# Design review: an antibody Fv against a Corynebacterium DUF4284 protein

The target was a putative DUF4284 family protein from Corynebacterium, and the binder was an antibody Fv with a heavy chain (HC) and a light chain (LC).

Target sequence: MSAHTEPVSIWVGDFASEAELEGYLAIDYSEIHDDDDFLASAFTQDFEIEYYDEDCREAYRAEIGGLSWQELVEPLSYAEYFADQIPDTIDEKTCVIAVYNLAFDGHITHKNGVVFVGCYEYHR

Starting Fv: VH: QVQLVQSGGEVKKPGASVKVSCKASGYIFLGYTISWVRQAPGQGLEWMGWINPRFGYTNYEQKFQGRVTMTTDTSTGTAYMELRSLTSDDTAVYYCARTFRVGAFSLSRRYFDVWGQGTTVTVSS VL: DIQLTQSPDSLAVSLGERATINCKSSQSYLEDPLILKRMAWYQQKPGQPPKLLIYWGNKLQSGVPDRFSGSGSGTDFTLTISSLQAEDVAVYYCQQREVFSYTFGGGTKVDIK

Predicted structure:
């Protein structure tokens, strides 16, 4: 087996509940009418992401406040490869969104309380 | 009704390959991932990998990497799993399962809410 | 990688009594906010494919009787059948996942005593 690096793009946010985070990320698959249909969520619209694989996404809202961004990222899959590179910022953010195998270019870094932290590398 | 219907059982000799089909109906095929899980006689469940039919991405469990190929035919809504270089240790029931989607919370859903009926593959000399 | 250890391997319970199945995750952090949400439970009756019972550690799948419940904290998770019925004779599997891969526990066979 060979090791290879893949990108992971990280955002933090300050949603008031898990339901609000869920609504931000939701894609309504009942809207697919053929193979070429574009589907959007508030998240992909805010950051102008054409598409990403939801099966390669992790997202959650922390149960407690006061965690740094680095602490918010630590429970994510493969975080041992990138967590120490995440800023140790402490602010009102309680949510993290990670999209694996997406190298977001950062053309939009802030929208609606959601902040693009960076694109990092991991390997499987 | 959401349904996964698998191809019939097969008997194979060591060294051969098997290709199992899984016909999906009752939902939007391109919107969901299909996993393959096997179960040797009297044993537990073993996840083999998944395929995302919209993007063509696959992810295989390490022990099957290099021996398994998962594909889809989006025109028929059918997923396929091919396992090569069979040995007697590959004798099992092979299931396809659809990934359950539960919105954004945690790690998105990714639980197997609909399973095919299973395909028995027997590898004997 | 995540490893799941189920106990006991088999369990015999009288009809109407409580059955308790344990699953221990190799994931080490007690305050991991995602660990419960990574857990699921499946029931497999003889000759049938598995059936999802519990997702997110404690949420009942549609159509599952309320005698089933899931709970857990840290690395220890429990499936409980509050009053065992004849149709509950099956093997039960816990499952946990990372972003790309899944791990099943070894299974717990539940029989009527």
């Amino acid at each position: 087996m060979s090791a290879h690096t893949e990108p992971v793009s990280i955002w933090v946010g300050d949603f008031a509940s898990e339901a609000e985070l869920e609504g931000y990320l939701a894609i309504d698959y009942s809207e697919i009418h053929d193979d070429d249909d574009f589907l959007a969520s508030a998240f992909t619209q805010d950051f102008e992401i054409e598409y990403y694989d939801e099966d390669c996404r992790e997202a959650y809202r922390a149960e407690i406040g006061g965690l740094s961004w680095q602490e918010l990222v630590e429970p994510l899959s493969y975080a041992e490869y990138f967590a120490d590179q995440i800023p140790d910022t402490i602010d009102e953010k309680t949510c993290v969104i990670a999209v694996y195998n997406l190298a977001f270019d950062g053309h939009i870094t802030h929208k609606n309380g959601v902040v693009f932290v960076g694109c990092y590398e991991y390997h499987r | 009704q959401v349904q996964l219907v698998q191809s019939g059982g097969e008997v194979k000799k060591p060294g051969a390959s098997v290709k199992v089909s899984c016909k999906a109906s009752g939902y939007i095929f391109l919107g969901y991932t299909i996993s393959w899980v096997r179960q040797a006689p009297g044993q537990g469940l073993e996840w083999m990998g998944w395929i995302n039919p919209r993007f063509g991405y696959t992810n295989y469990e390490q022990k099957f990497q290099g021996r398994v190929t998962m594909t889809t035919d989006t025109s028929t809504g059918t997923a396929y799993m091919e396992l090569r270089s069979l040995t007697s240790d590959d004798t099992a029931v092979y299931y396809c399962a659809r990934t359950f989607r539960v919105g954004a919370f945690s790690l998105s859903r990714r639980y197997f809410d609909v399973w095919g009926q299973g395909t028995t593959v027997t590898v004997s000399s | 990688d995540i490893q799941l250890t189920q106990s006991p391997d088999s369990l015999a319970v009288s009809l109407g009594e409580r059955a308790t199945i344990n699953c221990k995750s190799s994931q080490s952090y007690l305050e991991d906010p995602l660990i419960l949400k990574r857990m699921a439970w499946y029931q497999q009756k003889p000759g049938q494919p598995p059936k999802l019972l519990i997702y997110w550690g404690n949420k009942l799948q549609s159509g599952v009787p309320d005698r089933f419940s899931g709970s857990g904290s840290g690395t220890d998770f429990t499936l409980t059948i509050s009053s065992l019925q004849a149709e509950d004779v099956a093997v039960y599997y816990c499952q946990q996942r990372e972003v790309f891969s899944y791990t099943f526990g070894g299974g717990t066979k539940v029989d009527i005593k």

The site included the acidic run Asp53, Glu54 and Asp55, a largely aromatic patch formed by Cys56, Tyr78, Tyr100 and Tyr122, and a helix and loop spanning Glu18 to Ile32. Binder residues carry the prefix HC or LC, unprefixed residues belong to the target, and numbering is sequential along each chain. All structures and binding effects were computed, and none was measured in an experiment. Each design was compared with its parent, the best design up to that point.

## 1. LC p.Glu98Asp

LC Glu98, in CDR-L3, only grazed Glu58, Ser77 and Tyr78. With aspartate there, the modelled interface improved, and this design became the parent. The same faint contacts remained, so they did not explain the gain, although a shorter acid may have suited the loop better.

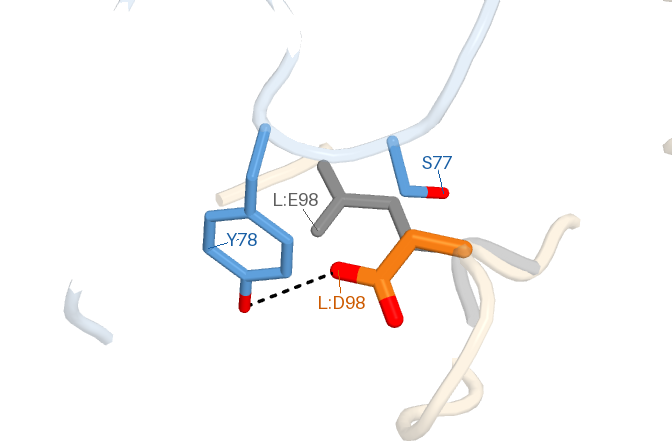
LC p.Glu98Asp near Ser77 and Tyr78, with the old side chain gray, the new one orange and target residues blue. Only one of the repeated predictions is pictured each time, with dashes for its possible hydrogen bonds; only those that persist from model to model count as bonds in the text.

## 2. LC p.Asp98Val

The newly placed LC Asp98, in slight contact with Glu58, Ser77 and Tyr78, was changed to valine. The design was predicted to bind far worse and was dropped. No reliable pose emerged. Since both acids had been accommodated, the position may need a polar side chain or disfavor branching near the backbone.

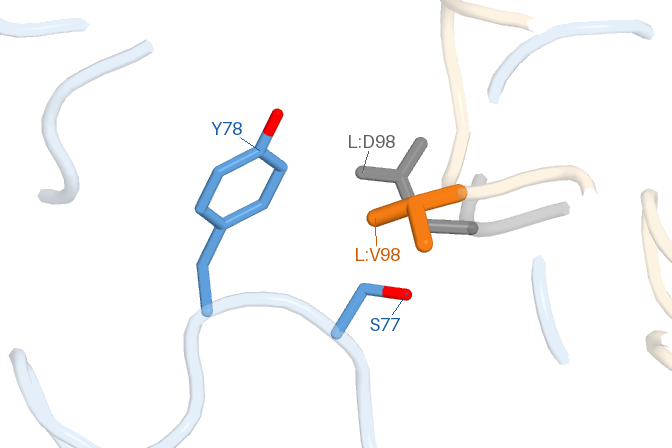
LC p.Asp98Val beside the target's Ser77 and Tyr78.

## 3. HC p.Arg101Trp

In CDR-H3, HC Arg101 lay against Tyr29 and formed salt bridges with Glu54 and Asp55. Tryptophan was predicted to be tolerated, with no clear change, and the parent was retained. The indole kept the Tyr29 contact but lost the salt bridges, while HC Leu30 gained contacts with Asp34 and Asp35. Packing may have compensated for the missing charge.

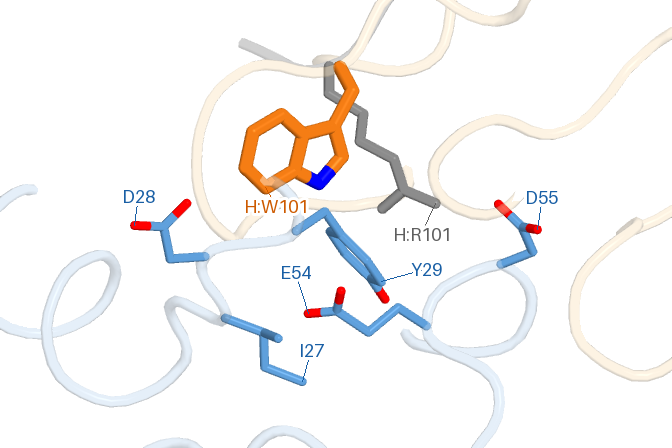
HC p.Arg101Trp with the target's Tyr29, Glu54 and Asp55.

## 4. LC p.Asp32Trp + LC p.Phe100Asp

LC Asp32 of CDR-L1 brushed Pro75, while LC Phe100 of CDR-L3 nestled among Cys56, Tyr78, Tyr100, Tyr122 and Arg124. The pair was predicted to be severely damaging and was not kept. The Fv could not be placed with confidence. A carboxylate in the aromatic patch was a plausible cause, but this design did not separate the two mutations.

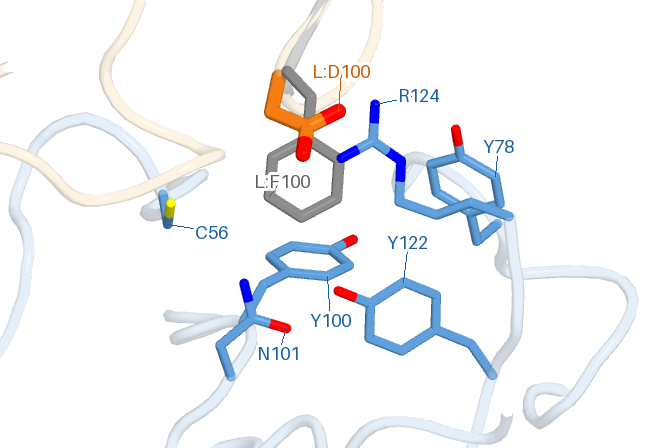
LC p.Phe100Asp laid onto the earlier design's pose, among Cys56, Tyr78, Tyr100 and Tyr122.

## 5. LC p.Val99Phe

LC Val99, in CDR-L3, contacted Cys56, Glu58, Ser77, Tyr78 and Tyr100, and its backbone hydrogen-bonded to Glu58 and Ser77. Phenylalanine made the Fv far less likely to bind, by the model, and the parent stood. There was no dependable pose to inspect, but the ring probably overfilled a space that fitted valine closely.

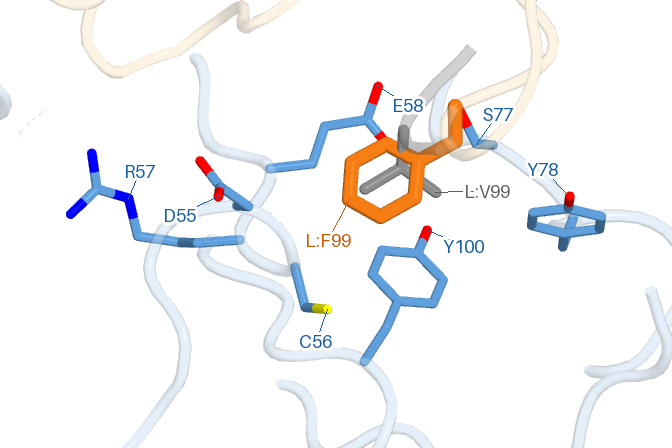
LC p.Val99Phe amid the target's Cys56, Glu58, Ser77, Tyr78 and Tyr100.

## 6. HC p.Ala104Lys + LC p.Phe100Gln

HC Ala104 of CDR-H3 scarcely reached Glu22, whereas LC Phe100 covered the aromatic patch and Arg124. This design was expected to be a much weaker binder and was discarded. Its binding geometry was unresolved. Glutamine may have been a poor substitute for the ring, though the long lysine could also have been responsible.

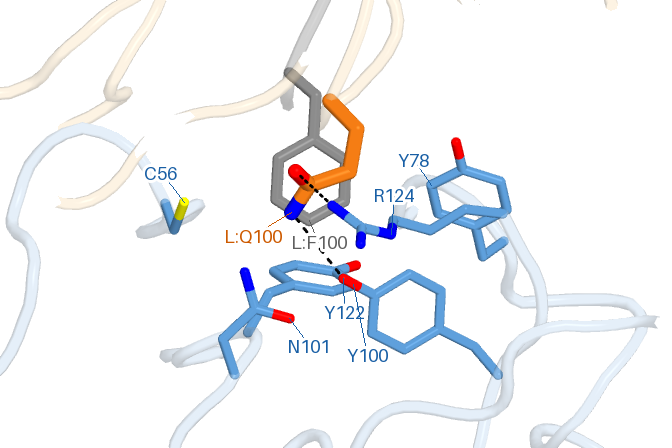
LC p.Phe100Gln with the target's Cys56, Tyr78, Tyr100, Tyr122 and Arg124.

## 7. HC p.Asn52Tyr

HC Asn52, in CDR-H2, hydrogen-bonded to Asp53 and Asp55. With tyrosine in its place, the Fv was predicted to bind far worse, leaving the parent unchanged. No trustworthy complex resulted. A compact amide can donate hydrogen bonds to nearby acids, and tyrosine was probably too large to reproduce that arrangement.

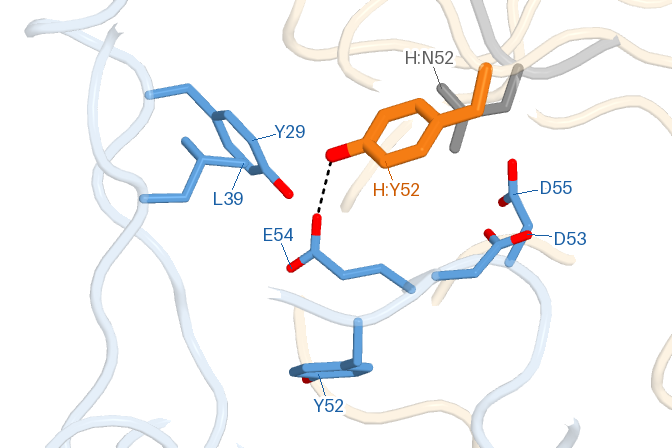
HC p.Asn52Tyr next to the target's Asp53, Glu54 and Asp55.

## 8. HC p.Ser106Tyr + LC p.Arg38Tyr

HC Ser106 of CDR-H3 had no consistent target contact in the parent. LC Arg38 of CDR-L1 formed a salt bridge with Glu58 and a hydrogen bond to the Pro75 backbone. The modelled interface deteriorated, and neither mutation was kept.

HC Tyr106 rested on Glu22, Leu25 and Arg57, LC Tyr38 touched and hydrogen-bonded to Glu58, and LC Leu34 reached Leu76. Losing the arginine's charge may have outweighed the added packing, but neither mutation was tested alone.

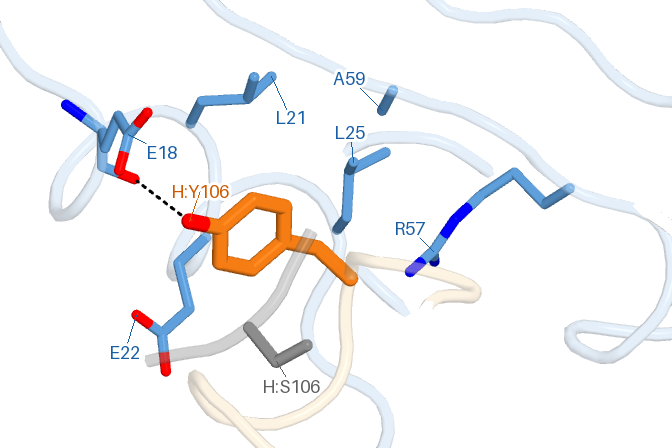
HC p.Ser106Tyr near Glu22, Leu25 and Arg57, with the old binder laid onto the new pose.

## 9. HC p.Phe105Pro

HC Phe105, in CDR-H3, made only marginal contact with Glu22 in this parent. The proline design was predicted to bind about equally well and was not adopted. HC Pro105 sat against Leu21 and Glu22 and made a backbone-to-backbone hydrogen bond with Ala59, but HC Arg110 lost its salt bridge to Asp55. These effects may have cancelled.

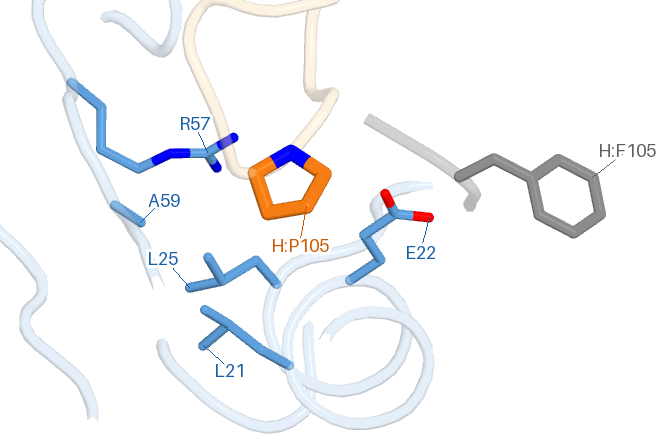
HC p.Phe105Pro near Leu21, Glu22 and Ala59, with the old binder overlaid on the new pose.

## 10. HC p.Asn59Ser + HC p.Ser106Asp

HC Asn59 of CDR-H2 hydrogen-bonded to Arg124, and HC Ser106 lacked a stable partner. Together the mutations were predicted to be tolerated without benefit, so the parent remained.

HC Ser59 preserved the hydrogen bond, suggesting that another small polar group could serve, and HC Asp106 only skimmed Arg57. New packing appeared between HC Asn52 and Asp55, LC Tyr29 and Pro75, and LC Pro33 and Glu63.

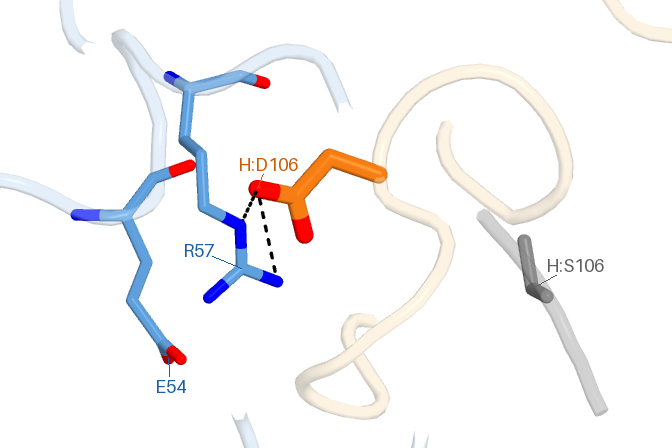
HC p.Ser106Asp near Glu54 and Arg57, with the old binder laid onto the new pose.

## 11. HC p.Val102Gln

HC Val102, in CDR-H3, made no lasting contact with the target. Glutamine was predicted to be advantageous, and this design became the parent.

HC Gln102 reached Ala26, Ile27 and Tyr29 and hydrogen-bonded to the Ile27 backbone. HC Asn52 also gained packing with Asp55, and HC Ala104 with Leu21. The longer, polar side chain apparently engaged a loop that valine could not.

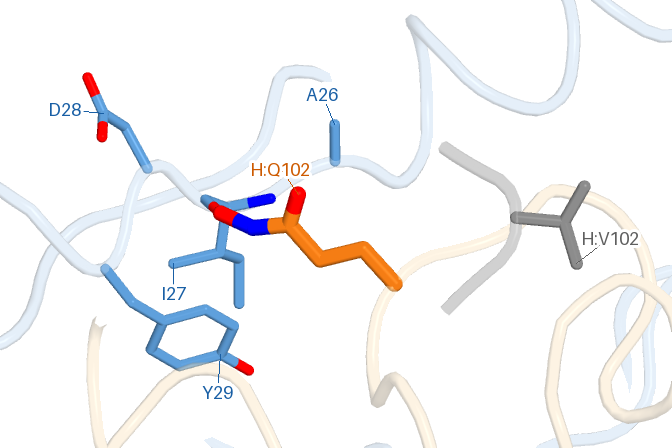
HC p.Val102Gln beside Ala26, Ile27 and Tyr29, with the old binder overlaid on the new pose.

## 12. HC p.Leu30Val + HC p.Gln102Arg

HC Leu30 of CDR-H1 leaned on Tyr29 and Ile32, and HC Gln102 held Ala26, Ile27 and Tyr29. The double mutant was less likely to bind, by the model, and was set aside.

HC Val30 hardly met Tyr29. HC Arg102 hydrogen-bonded to Tyr29, formed a salt bridge with Glu54 and touched Asp55. LC Asp32 gained packing with Pro75, but HC Arg101 lost its packing with Asp55, as did HC Phe105 with Ala59 and Tyr60. The adjacent arginines may have competed, or shortening the leucine may have been costly.

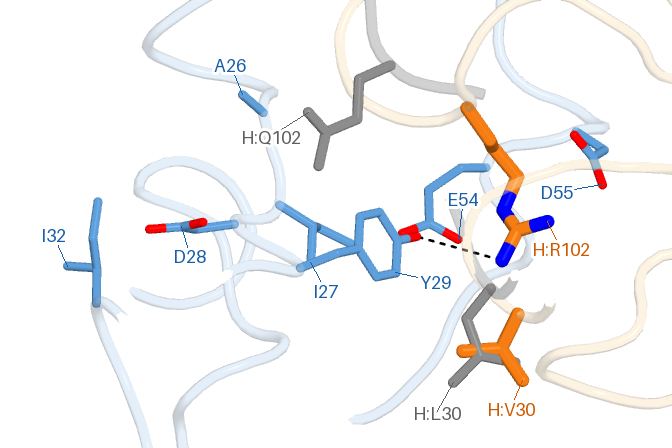
HC p.Leu30Val + HC p.Gln102Arg with Ile27, Tyr29, Ile32, Glu54 and Asp55.

## 13. HC p.Arg101Gln

HC Arg101 now hydrogen-bonded to Tyr29, lay against Tyr29 and Asp55, and paired with the charges of Glu54 and Asp55. The glutamine design was expected to be a weaker binder, so arginine stayed.

HC Gln101 kept only the Tyr29 packing. HC Phe105 gained contact with Glu22, but HC Ile28 lost Tyr29, HC Trp50 lost Cys56, and HC Arg54 lost its salt bridge to Glu54. Because uncharged tryptophan had been tolerated in an earlier parent, glutamine perhaps suffered from offering neither charge nor a broad surface.

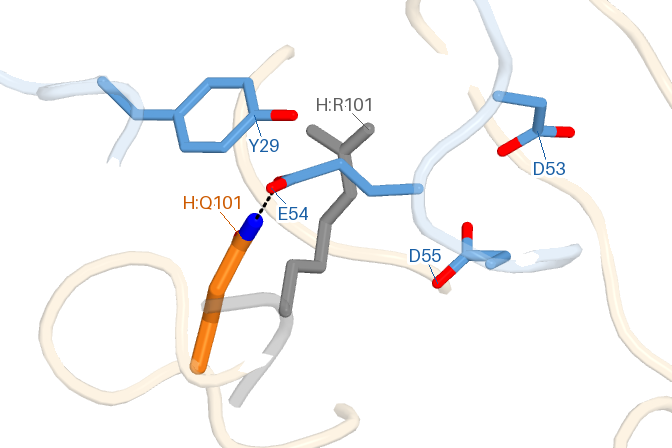
HC p.Arg101Gln with the target's Tyr29, Asp53, Glu54 and Asp55.

## 14. LC p.Phe100Asp

LC Phe100, still seated on Cys56, Tyr78, Tyr100, Tyr122 and Arg124, was this time mutated alone. Aspartate was predicted to be highly damaging and was rejected. No credible pose was found. The mutation thus needed no accompanying change to cause a large loss, probably because it removed ring packing and put a charge against an aromatic surface.

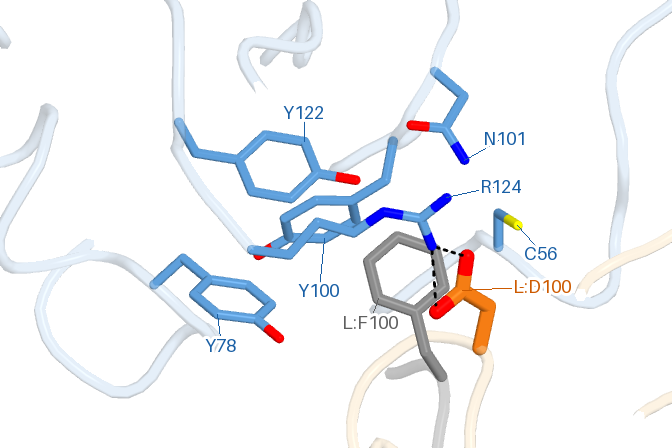
LC p.Phe100Asp among the target's Cys56, Tyr78, Tyr100, Tyr122 and Arg124.

## 15. HC p.Asn52Tyr

This mutation recurred in the current parent, where HC Asn52 packed against Asp55 as well as hydrogen-bonding to it and to Asp53. The Fv was again far less likely to bind, by the model, and asparagine was retained. The pose was once more uncertain, consistent with too little room for a ring in either parent.

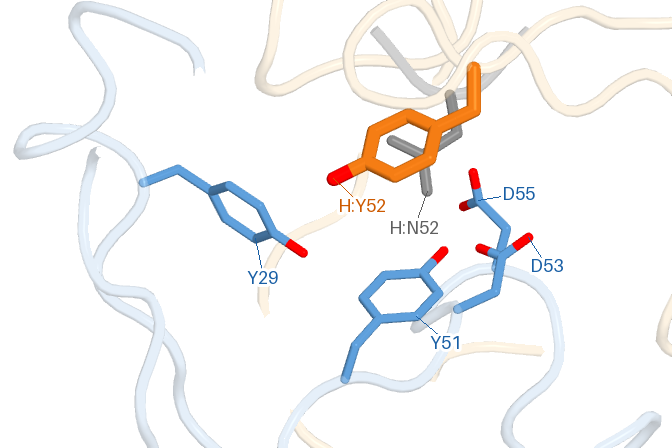
HC p.Asn52Tyr near the target's Tyr29, Tyr51, Asp53 and Asp55.

## 16. HC p.Phe105Ser

In this parent, HC Phe105 contacted Glu18, Ala59 and Tyr60 and shared a backbone hydrogen bond with Ala59. Serine left predicted binding essentially unchanged and was not carried forward.

HC Ser105 touched Glu22, while HC Gln102 lost its packing with Tyr29, and HC Ala104 with Leu21 and Glu22. The contacts did not explain this tolerance, but both serine and proline suggested that the ring was dispensable.

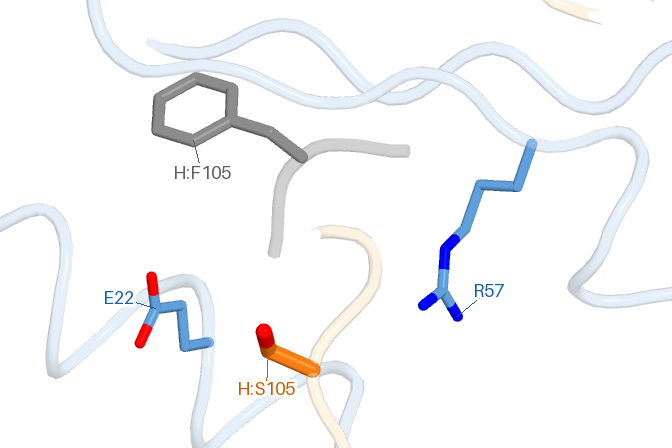
HC p.Phe105Ser near Glu22 and Arg57, with the old binder laid onto the new pose.

## 17. HC p.Phe55Ile + HC p.Ala104Gly

HC Phe55 of CDR-H2 rested on Asp35, Phe38 and Tyr51, and HC Ala104 on Leu21 and Glu22. The design was predicted to bind better, and both mutations were kept.

HC Ile55 lay against Asp53, and the HC Gly104 backbone hydrogen-bonded to Arg57. HC Arg54 gained contact with Tyr29 and moved its hydrogen bond from the backbone of Asp37 to that of Tyr52. HC Arg101 added packing with Glu54, while HC Gln102 lost its packing with Ile27. Smaller residues may have let both loops settle differently, though neither mutation could be credited alone.

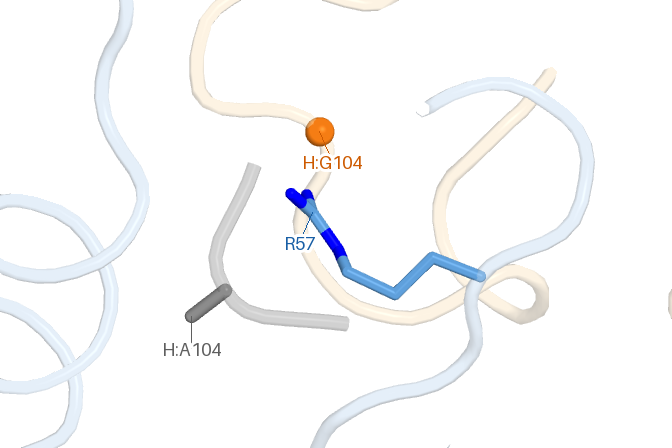
HC p.Ala104Gly beside Arg57, with the old binder overlaid on the new pose.

## The resulting Fv and the target's preferences

Design 17 was the best overall, carrying HC p.Phe55Ile + HC p.Val102Gln + HC p.Ala104Gly + LC p.Glu98Asp. It was predicted to bind far better than the starting Fv, and its interface was modelled with confidence.

Final Fv: VH: QVQLVQSGGEVKKPGASVKVSCKASGYIFLGYTISWVRQAPGQGLEWMGWINPRIGYTNYEQKFQGRVTMTTDTSTGTAYMELRSLTSDDTAVYYCARTFRQGGFSLSRRYFDVWGQGTTVTVSS VL: DIQLTQSPDSLAVSLGERATINCKSSQSYLEDPLILKRMAWYQQKPGQPPKLLIYWGNKLQSGVPDRFSGSGSGTDFTLTISSLQAEDVAVYYCQQRDVFSYTFGGGTKVDIK

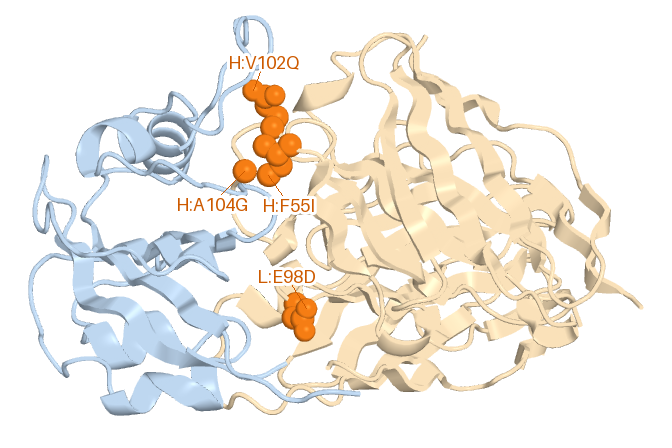
The final complex, with the target pale blue, the binder pale orange and side chains that differ from the start as orange spheres.

At the aromatic patch, the predictions favored a compact hydrophobic LC Val99 and the ring of LC Phe100, next to a short acid, LC Asp98, which ultimately hydrogen-bonded to Tyr78. At the acidic run they favored hydrogen-bond donors and positive charge, supplied by the small amide of HC Asn52 and by HC Arg101, where tryptophan was also tolerated. HC Thr33, HC Trp50, HC Arg54 and HC Arg110 engaged the same run but were never varied.

Glutamine was preferred at HC position 102, although its contacts did not persist in the final model, and HC Ile55 and HC Gly104 were favored as a pair. HC position 105 was permissive. The predictions argued against large rings at HC position 52 or LC position 99, valine at LC position 98, aspartate at LC position 100 and glutamine at HC position 101. Overall, they favored a close hydrophobic fit from CDR-L3 combined with a polar, positively charged HC surface around Asp55.